# Nanobody replacements against a DUF779 domain-containing protein

Target sequence: MQVLAHGLVAAMLKQVRQDRLGNLLFYIGEGCCDGTAPYLYENFIVEPTAVQIGSAYGVPVYTSQRLAALHTGKTLILTVITSVGDRFSIESDHGLQLVLLPQPRKDDI

Starting nanobody, numbered sequentially along the chain: QVQLVESGGGLVQAGGSLRLSCAASGFPSKNYSVYWYRQAPGKEREWVAAIVMLRDLAEYADSVKGRFTISRDNAKNTVYLQMNSLKPEDTAVYYCYVPTYTQYWGQGTQVTVSA

In silico complex, binder last:
């Protein structure tokens, strides 16, 4: 499982850093209906079995052992939209929401 | 019946400017982000710029920072890419892209920058 962050994530992190000085991490958790849900946390202690699958703009990206195994060989794209509700994710304080989407396919042309 | 339609491409000399448009229709809401990608012959598609439609939050690839500006008109559901100080290496087909669970791509508009 690999996650690549798009440039809007960097813009979101700049806003979060205006009022968050602690250690940030991304966590990819279980989503609805076989999906995934991305979260941004500050000073969060991951479970002992968590897998670090990479980093985005210097911020580590974790997921569960189960999700890392389930998505072996897949690449997902982390990006940002406007918040649609409280997700218990710190970008929501800035009216933003992380989403995790399939990588754009080169043969879509 | 979502559609993305790019326009504004053409032939321009190096140092010139072009403004691309991406007209979006058929989306159930305006809460999406719009990306510009480009693809030169024999190269992989590369990201250029992106904007959140409901907020004026944008970002750029390093290769275009300071030369390109992305903007939006939410009343028209249209995103613009103002391309200044164009270089021959900017020659590509430019695509707008809306990443949802269904990936929406426009058909592209050709930009050609001559030396």
């Amino acid at each position: 499982m690999q996650v690549l962050a798009h440039g809007l994530v960097a813009a979101m992190l700049k806003q979060v850093r205006q009022d968050r000085l602690g250690n940030l991490l991304f966590y990819i958790g279980e989503g609805c209906c076989d999906g995934t849900a991305p979260y941004l946390y500050e000073n969060f202690i991951v479970e002992p079995t968590a897998v670090q699958i990479g980093s985005a703009y210097g911020v580590p990206v974790y997921t569960s052992q189960r999700l890392a195994a389930l998505h072996t060989g897949k690449t997902l794209i982390l990006t940002v939209i406007t918040s649609v509700g409280d997700r218990f994710s710190i970008e929501s304080d800035h009216g933003l929401q992380l989403v995790l989407l399939p990588q754009p396919r080169k043969d879509d042309i | 019946q979502v559609q993305l339609v790019e326009s504004g491409g053409g032939l321009v000399q190096a140092g010139g400017s072009l403004r691309l448009s991406c007209a979006a229709s058929g989306f159930p809401s305006k809460n999406y982000s719009v990306y510009w990608y480009r693809q030169a012959p024999g190269k992989e598609r590369e990201w250029v710029a992106a904007i959140v439609m409901l907020r004026d939050l944008a970002e750029y690839a390093d290769s275009v920072k300071g030369r390109f500006t992305i903007s939006r008109d939410n009343a028209k559901n249209t995103v613009y890419l103002q391309m200044n100080s164009l270089k021959p290496e900017d020659t590509a087909v430019y695509y707008c892209y809306v990443p949802t669970y269904t990936q929406y791509w426009g058909q592209g508009t050709q930009v050609t920058v001559s030396a």

All structures and binding effects described here were computed rather than measured.

## CDR1 and CDR3

The triple replacement S33W/Y97L/P99V scored far below the starting nanobody. Originally, S33 in CDR1 hydrogen-bonded to the backbone of target V80, while Y97 and P99 in CDR3 rested against target P104 and L101, respectively. The variant could not be placed reliably. Tryptophan may have been too large for the serine's site, but its effect was not isolated.

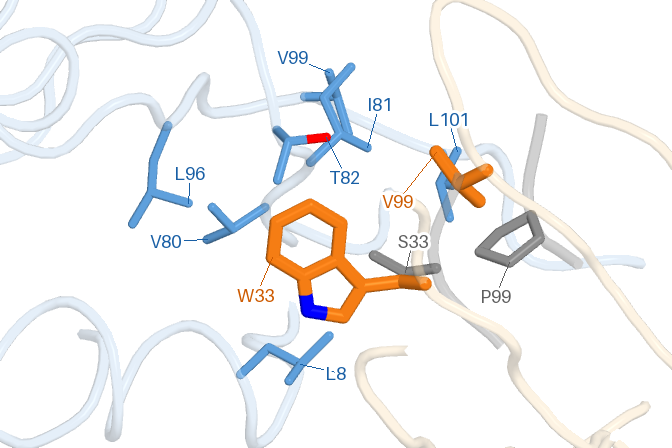
S33W and P99V are shown near target V80, I81 and L101, with old side chains gray, new ones orange and target residues blue. These views use one predicted model apiece and draw its polar contacts as dashes; the text follows the consensus of the predictions, so the two can differ.

T102S in CDR3 was predicted to strengthen binding, and this design became the parent sequence. Neither threonine nor the smaller serine made a steady contact with the target, so the contacts did not explain the gain.

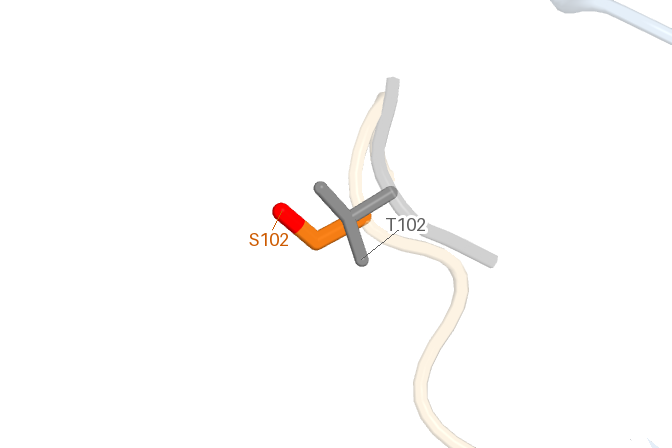
T102S is shown with no target residue close enough to draw.

S33R was disfavored relative to the new parent sequence. The serine's hydrogen bond to target V80 was gone, and the nanobody adopted a different pose, with the arginine against target Y27 and salt-bridged to target E47. The long, charged side chain probably fitted the original site poorly.

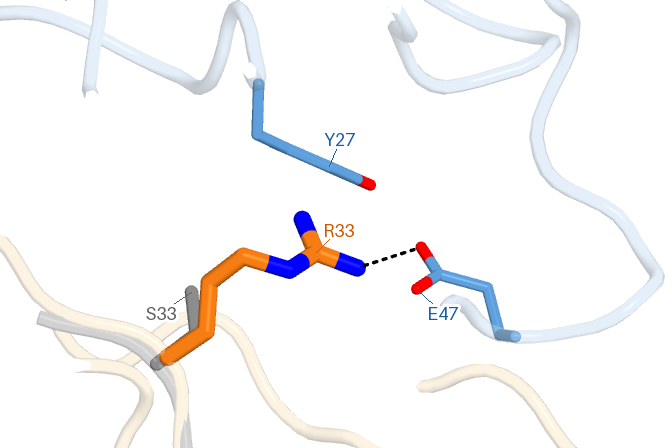
S33R is shown with target Y27 and E47, the old binder superimposed on the new pose.

Predicted binding was also weaker with S33A. Lacking the hydroxyl, alanine lost the bond to the target V80 backbone and only grazed target L8, V80 and I81. Binder Y101 also lost contact with target L101. The hydrogen bond therefore appeared useful in this background.

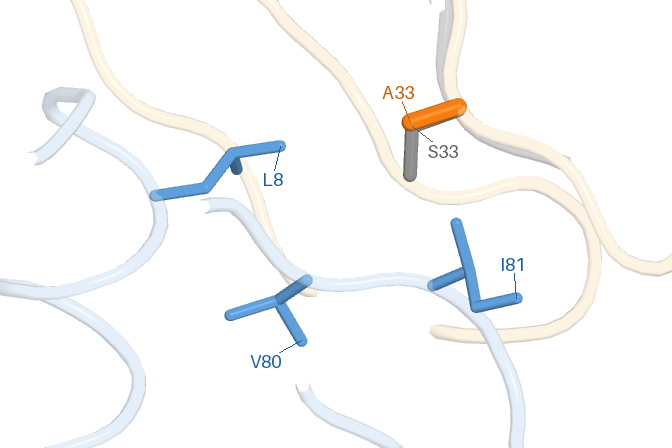
S33A is shown beside target L8, V80 and I81.

The CDR1 pair S33F/Y35Q was predicted to be strongly deleterious. In the parent sequence, Y35 lay against target H6 and L8 and hydrogen-bonded to target T79. The design removed that ring and put another in place of the small, hydrogen-bonding S33. No dependable pose emerged, possibly because of crowding at position 33.

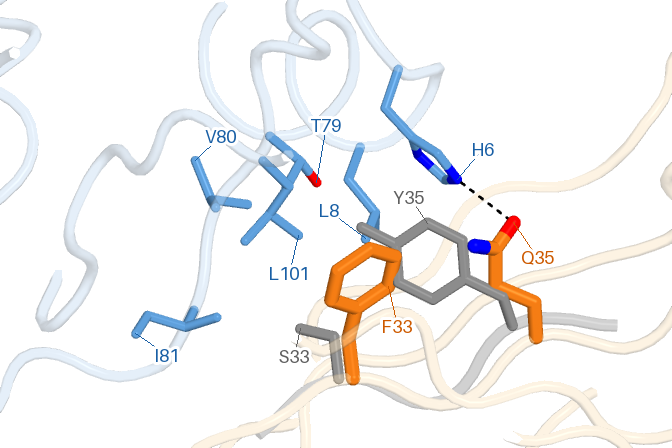
S33F and Y35Q are shown with target H6, L8, T79 and V80.

S33L/Y35S likewise scored far below the parent sequence. Both side chains that had hydrogen-bonded to the target strand at V80 and T79 were replaced. The binding geometry was too uncertain to assign new contacts or separate the two effects.

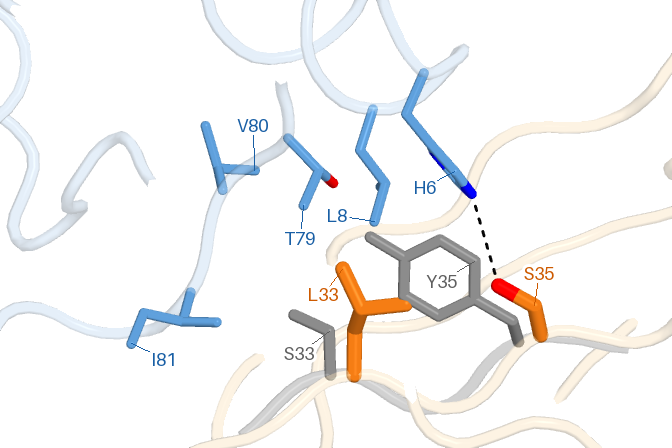
S33L and Y35S are shown among target H6, L8, T79, V80 and I81.

## CDR2 and the neighboring loops

Y35S/R55Q/D56S was predicted to be neutral and was not carried forward. S35 hydrogen-bonded to target H6 in place of the tyrosine's broader contacts. In CDR2, Q55 stayed against target L96 but lost the arginine's bond to the target G95 backbone, and S56 gave up a faint contact with target Q15. Gains elsewhere, including binder V52 against target L96, may have compensated. The tyrosine at position 35 was thus dispensable in this combination.

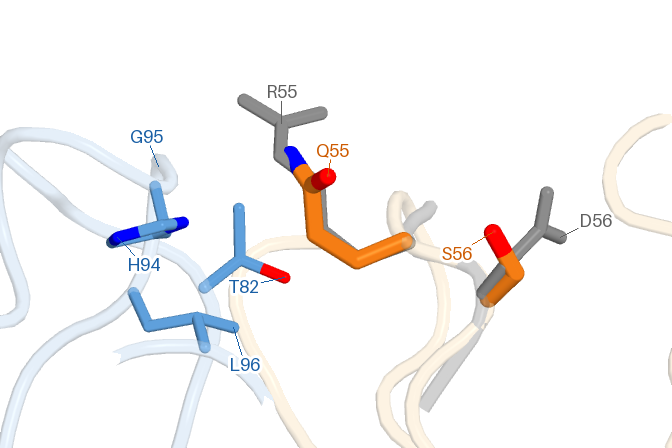
R55Q and D56S are shown near target T82, H94, G95 and L96.

The calculation strongly disfavored Y35K/V52H. Binder V52 had nestled among target L8, V80, I81 and T82, a largely nonpolar patch suited to valine. A larger, more polar histidine may have disrupted that fit, or lysine may have suited the tyrosine's site by target H6 and L8 poorly. Without a reliable pose, neither explanation could be confirmed.

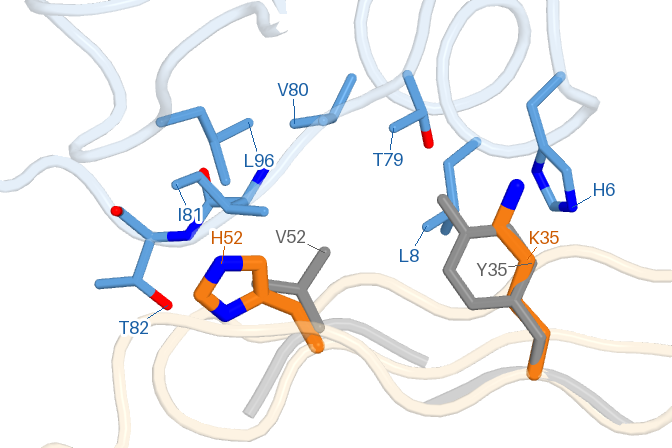
V52H and Y35K are overlaid on the earlier pose, with target H6, L8, V80 and I81.

M53N/A58Y/P99V scored above the parent sequence and replaced it. In CDR3, V99 kept the proline's contact with target L101 and also reached target I81, both suitable partners for a branched hydrocarbon. In CDR2, position 53 kept its backbone hydrogen bond to target T82, and position 58 still only brushed target L8 and A11. Binder Y32 gained a backbone bond to target T82, while binder Y101 and Q103 lost contacts with target L101 and P102. Improved nonpolar packing was a plausible cause, although no replacement was tested alone.

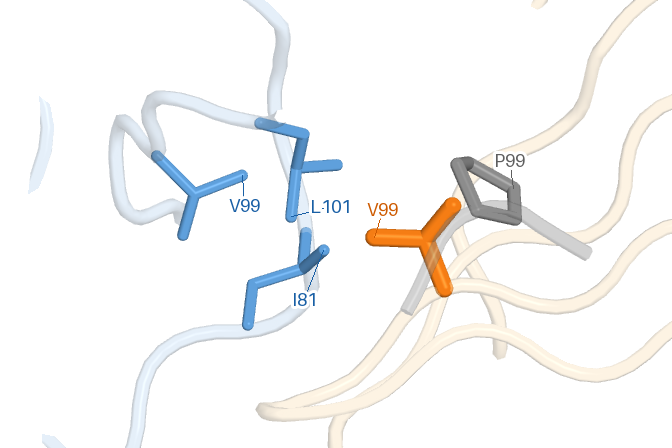
P99V is shown with target I81, V99 and L101.

Y58P was predicted to weaken binding greatly. The tyrosine had made only glancing contact with target L8 and A11, yet the variant had no credible pose. Since both alanine and tyrosine had been accommodated, proline probably disturbed the CDR2 backbone through its rigid ring and missing amide hydrogen.

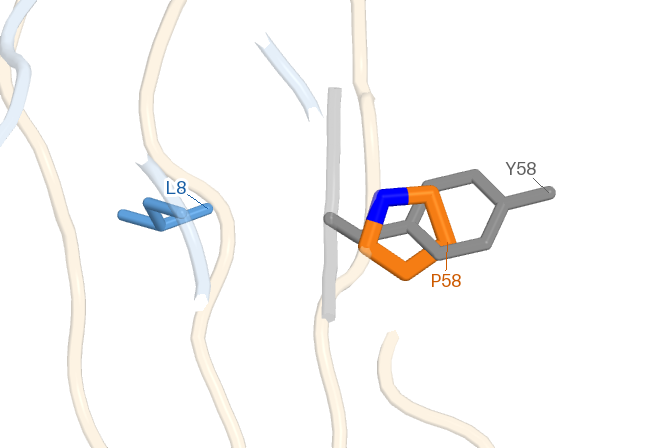
Y58P is overlaid on the earlier pose beside target L8.

## The CDR1 and CDR2 face

S33A/Y35D was predicted to be beneficial, and both replacements entered the parent sequence. D35 hydrogen-bonded to target H6, a good partner for a carboxylate, giving up the tyrosine's packing and its bond to target T79. A33 lost the bond to target V80 and sat only loosely by target I81. Elsewhere, the binder K30 backbone bonded to target T82, binder L57 met target V80, and binder Q103 regained its bond to the target P102 backbone. The smaller side chains may have let the surfaces settle together differently. Because S33A alone had been disfavored earlier, its effect probably depended on its neighbors or was outweighed here.

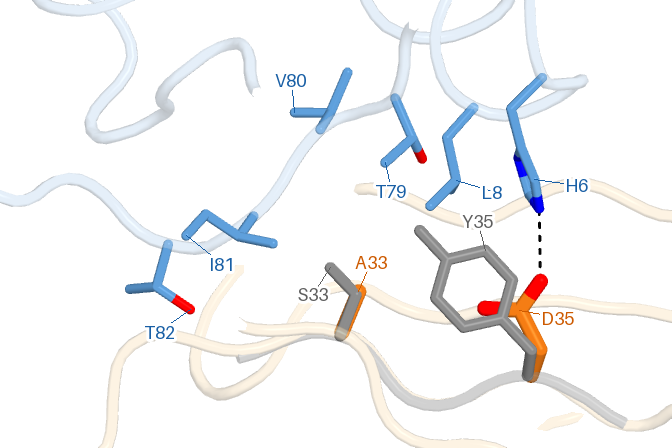
Y35D and S33A are shown with target H6, L8, T79, V80 and I81.

With Y32K/R55K, predicted binding was weaker. Position 32 kept its backbone bond to target T82. K55 still lay along target T82, G95 and L96 but lacked the arginine's hydrogen bond to the G95 backbone. Binder V52 and Y97 also lost contact with target L96 and P104, respectively. These losses, or removal of the aromatic ring at position 32, could have accounted for the decline.

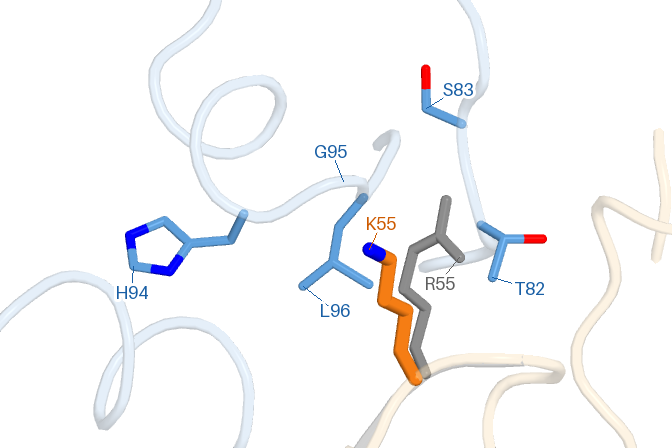
R55K is shown against target T82, G95 and L96.

## CDR3 and the surrounding contacts

Y58N/Y97G/S102N scored about level with the parent sequence, which was retained. Position 58 remained at the fringe of target L8 and A11, as did position 102 at target L101. Glycine removed the Y97 ring from target P104. New contacts, including binder R45 with target I109 and binder Q103 with target L101, may have offset this and other losses.

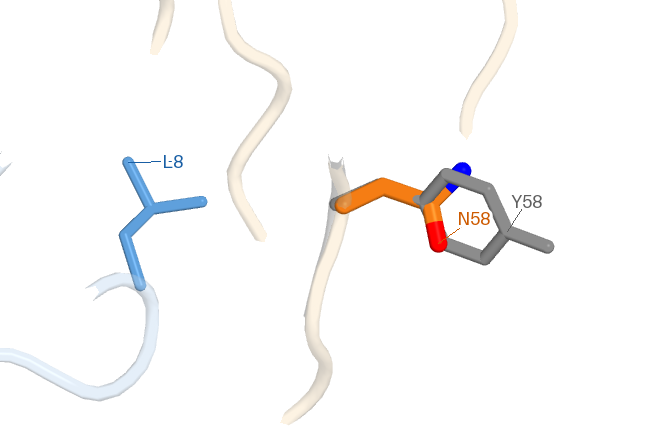
Y58N is shown next to target L8.

The single CDR3 replacement T100V was predicted to be highly deleterious. Threonine had only skimmed target I81, V99 and L101, and valine still skimmed I81 and L101, while binder W105 lost contact with target P104. These small changes did not explain so large an effect. Valine has a methyl where threonine has a hydroxyl, so that hydroxyl may have supported the loop's shape.

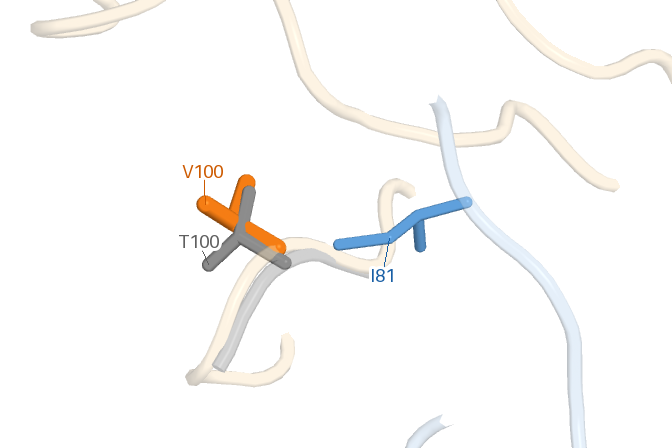
T100V is shown beside target I81.

N53G/Y101R also scored far below the parent sequence. Binder Y101 had hydrogen-bonded to target Q97 and lain across target Q97 and V99, whereas arginine found no steady partner. G53 kept its backbone bond to target T82, but binder K30 and Y32 lost theirs as N31 gained one. Either the missing aromatic contact or a more flexible CDR2 may have contributed.

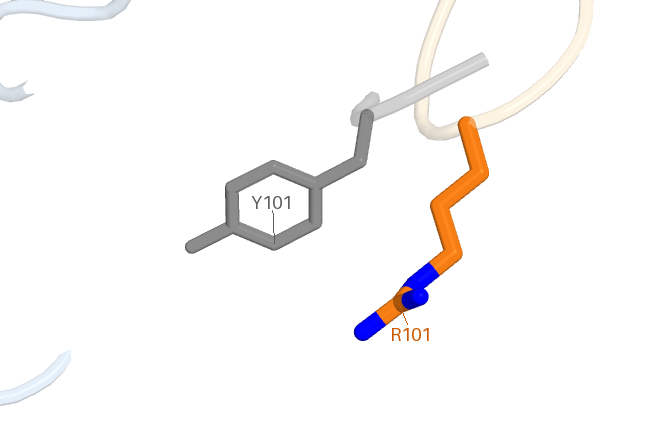
Y101R is shown with the old binder superimposed on the new pose and no target residue close enough to draw.

A33L/D56P/Y97L was disfavored by the calculation. L33 made fuller contact than alanine, reaching target L8, T79 and I81, and P56 preserved the backbone bond to target Q15. However, L97 lost the tyrosine's contact with target P104, and binder K30 and L57 lost their links to target T82 and V80. Bulk at position 33 may have displaced neighboring contacts, though the three effects were not separated.

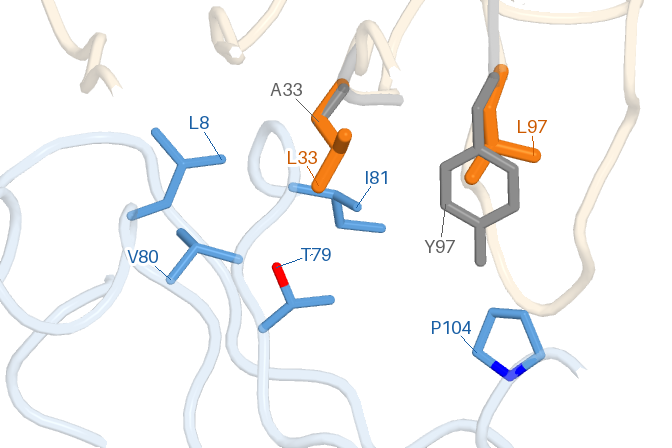
A33L and Y97L are shown with target L8, T79, V80, I81 and P104.

## The whole interface

The best design combined T102S, M53N/A58Y/P99V and S33A/Y35D, and its predicted binding was far stronger than that of the starting nanobody.

Best sequence: QVQLVESGGGLVQAGGSLRLSCAASGFPSKNYAVDWYRQAPGKEREWVAAIVNLRDLYEYADSVKGRFTISRDNAKNTVYLQMNSLKPEDTAVYYCYVVTYSQYWGQGTQVTVSA

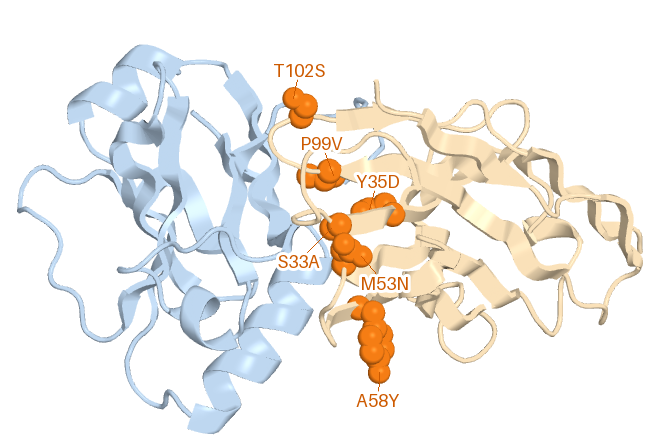
The final complex is shown with the target pale blue, the binder pale orange and side chains that differ from the start as orange spheres.

The predictions favored a binder with aliphatic V52 and L57 covering target L8, V80 and L96, and with the backbone at positions 30, 32 and 53 hydrogen-bonding to target T82. Around this center, the preferred design paired a small residue at 33 with an aspartate at 35 bonded to target H6, and kept R55 bonded to the target G95 backbone. In CDR3, it kept threonine at 100, placed V99 against target L101, and presented Y101 to target Q97 and V99. Binder Y97 and W105 covered target P104, although Y97 was dispensable in one combination.

The calculation disfavored every design with a large residue at binder position 33, as well as proline at 58 and valine at 100. Y35K/V52H, Y32K/R55K and N53G/Y101R were also predicted to be deleterious, but only as pairs.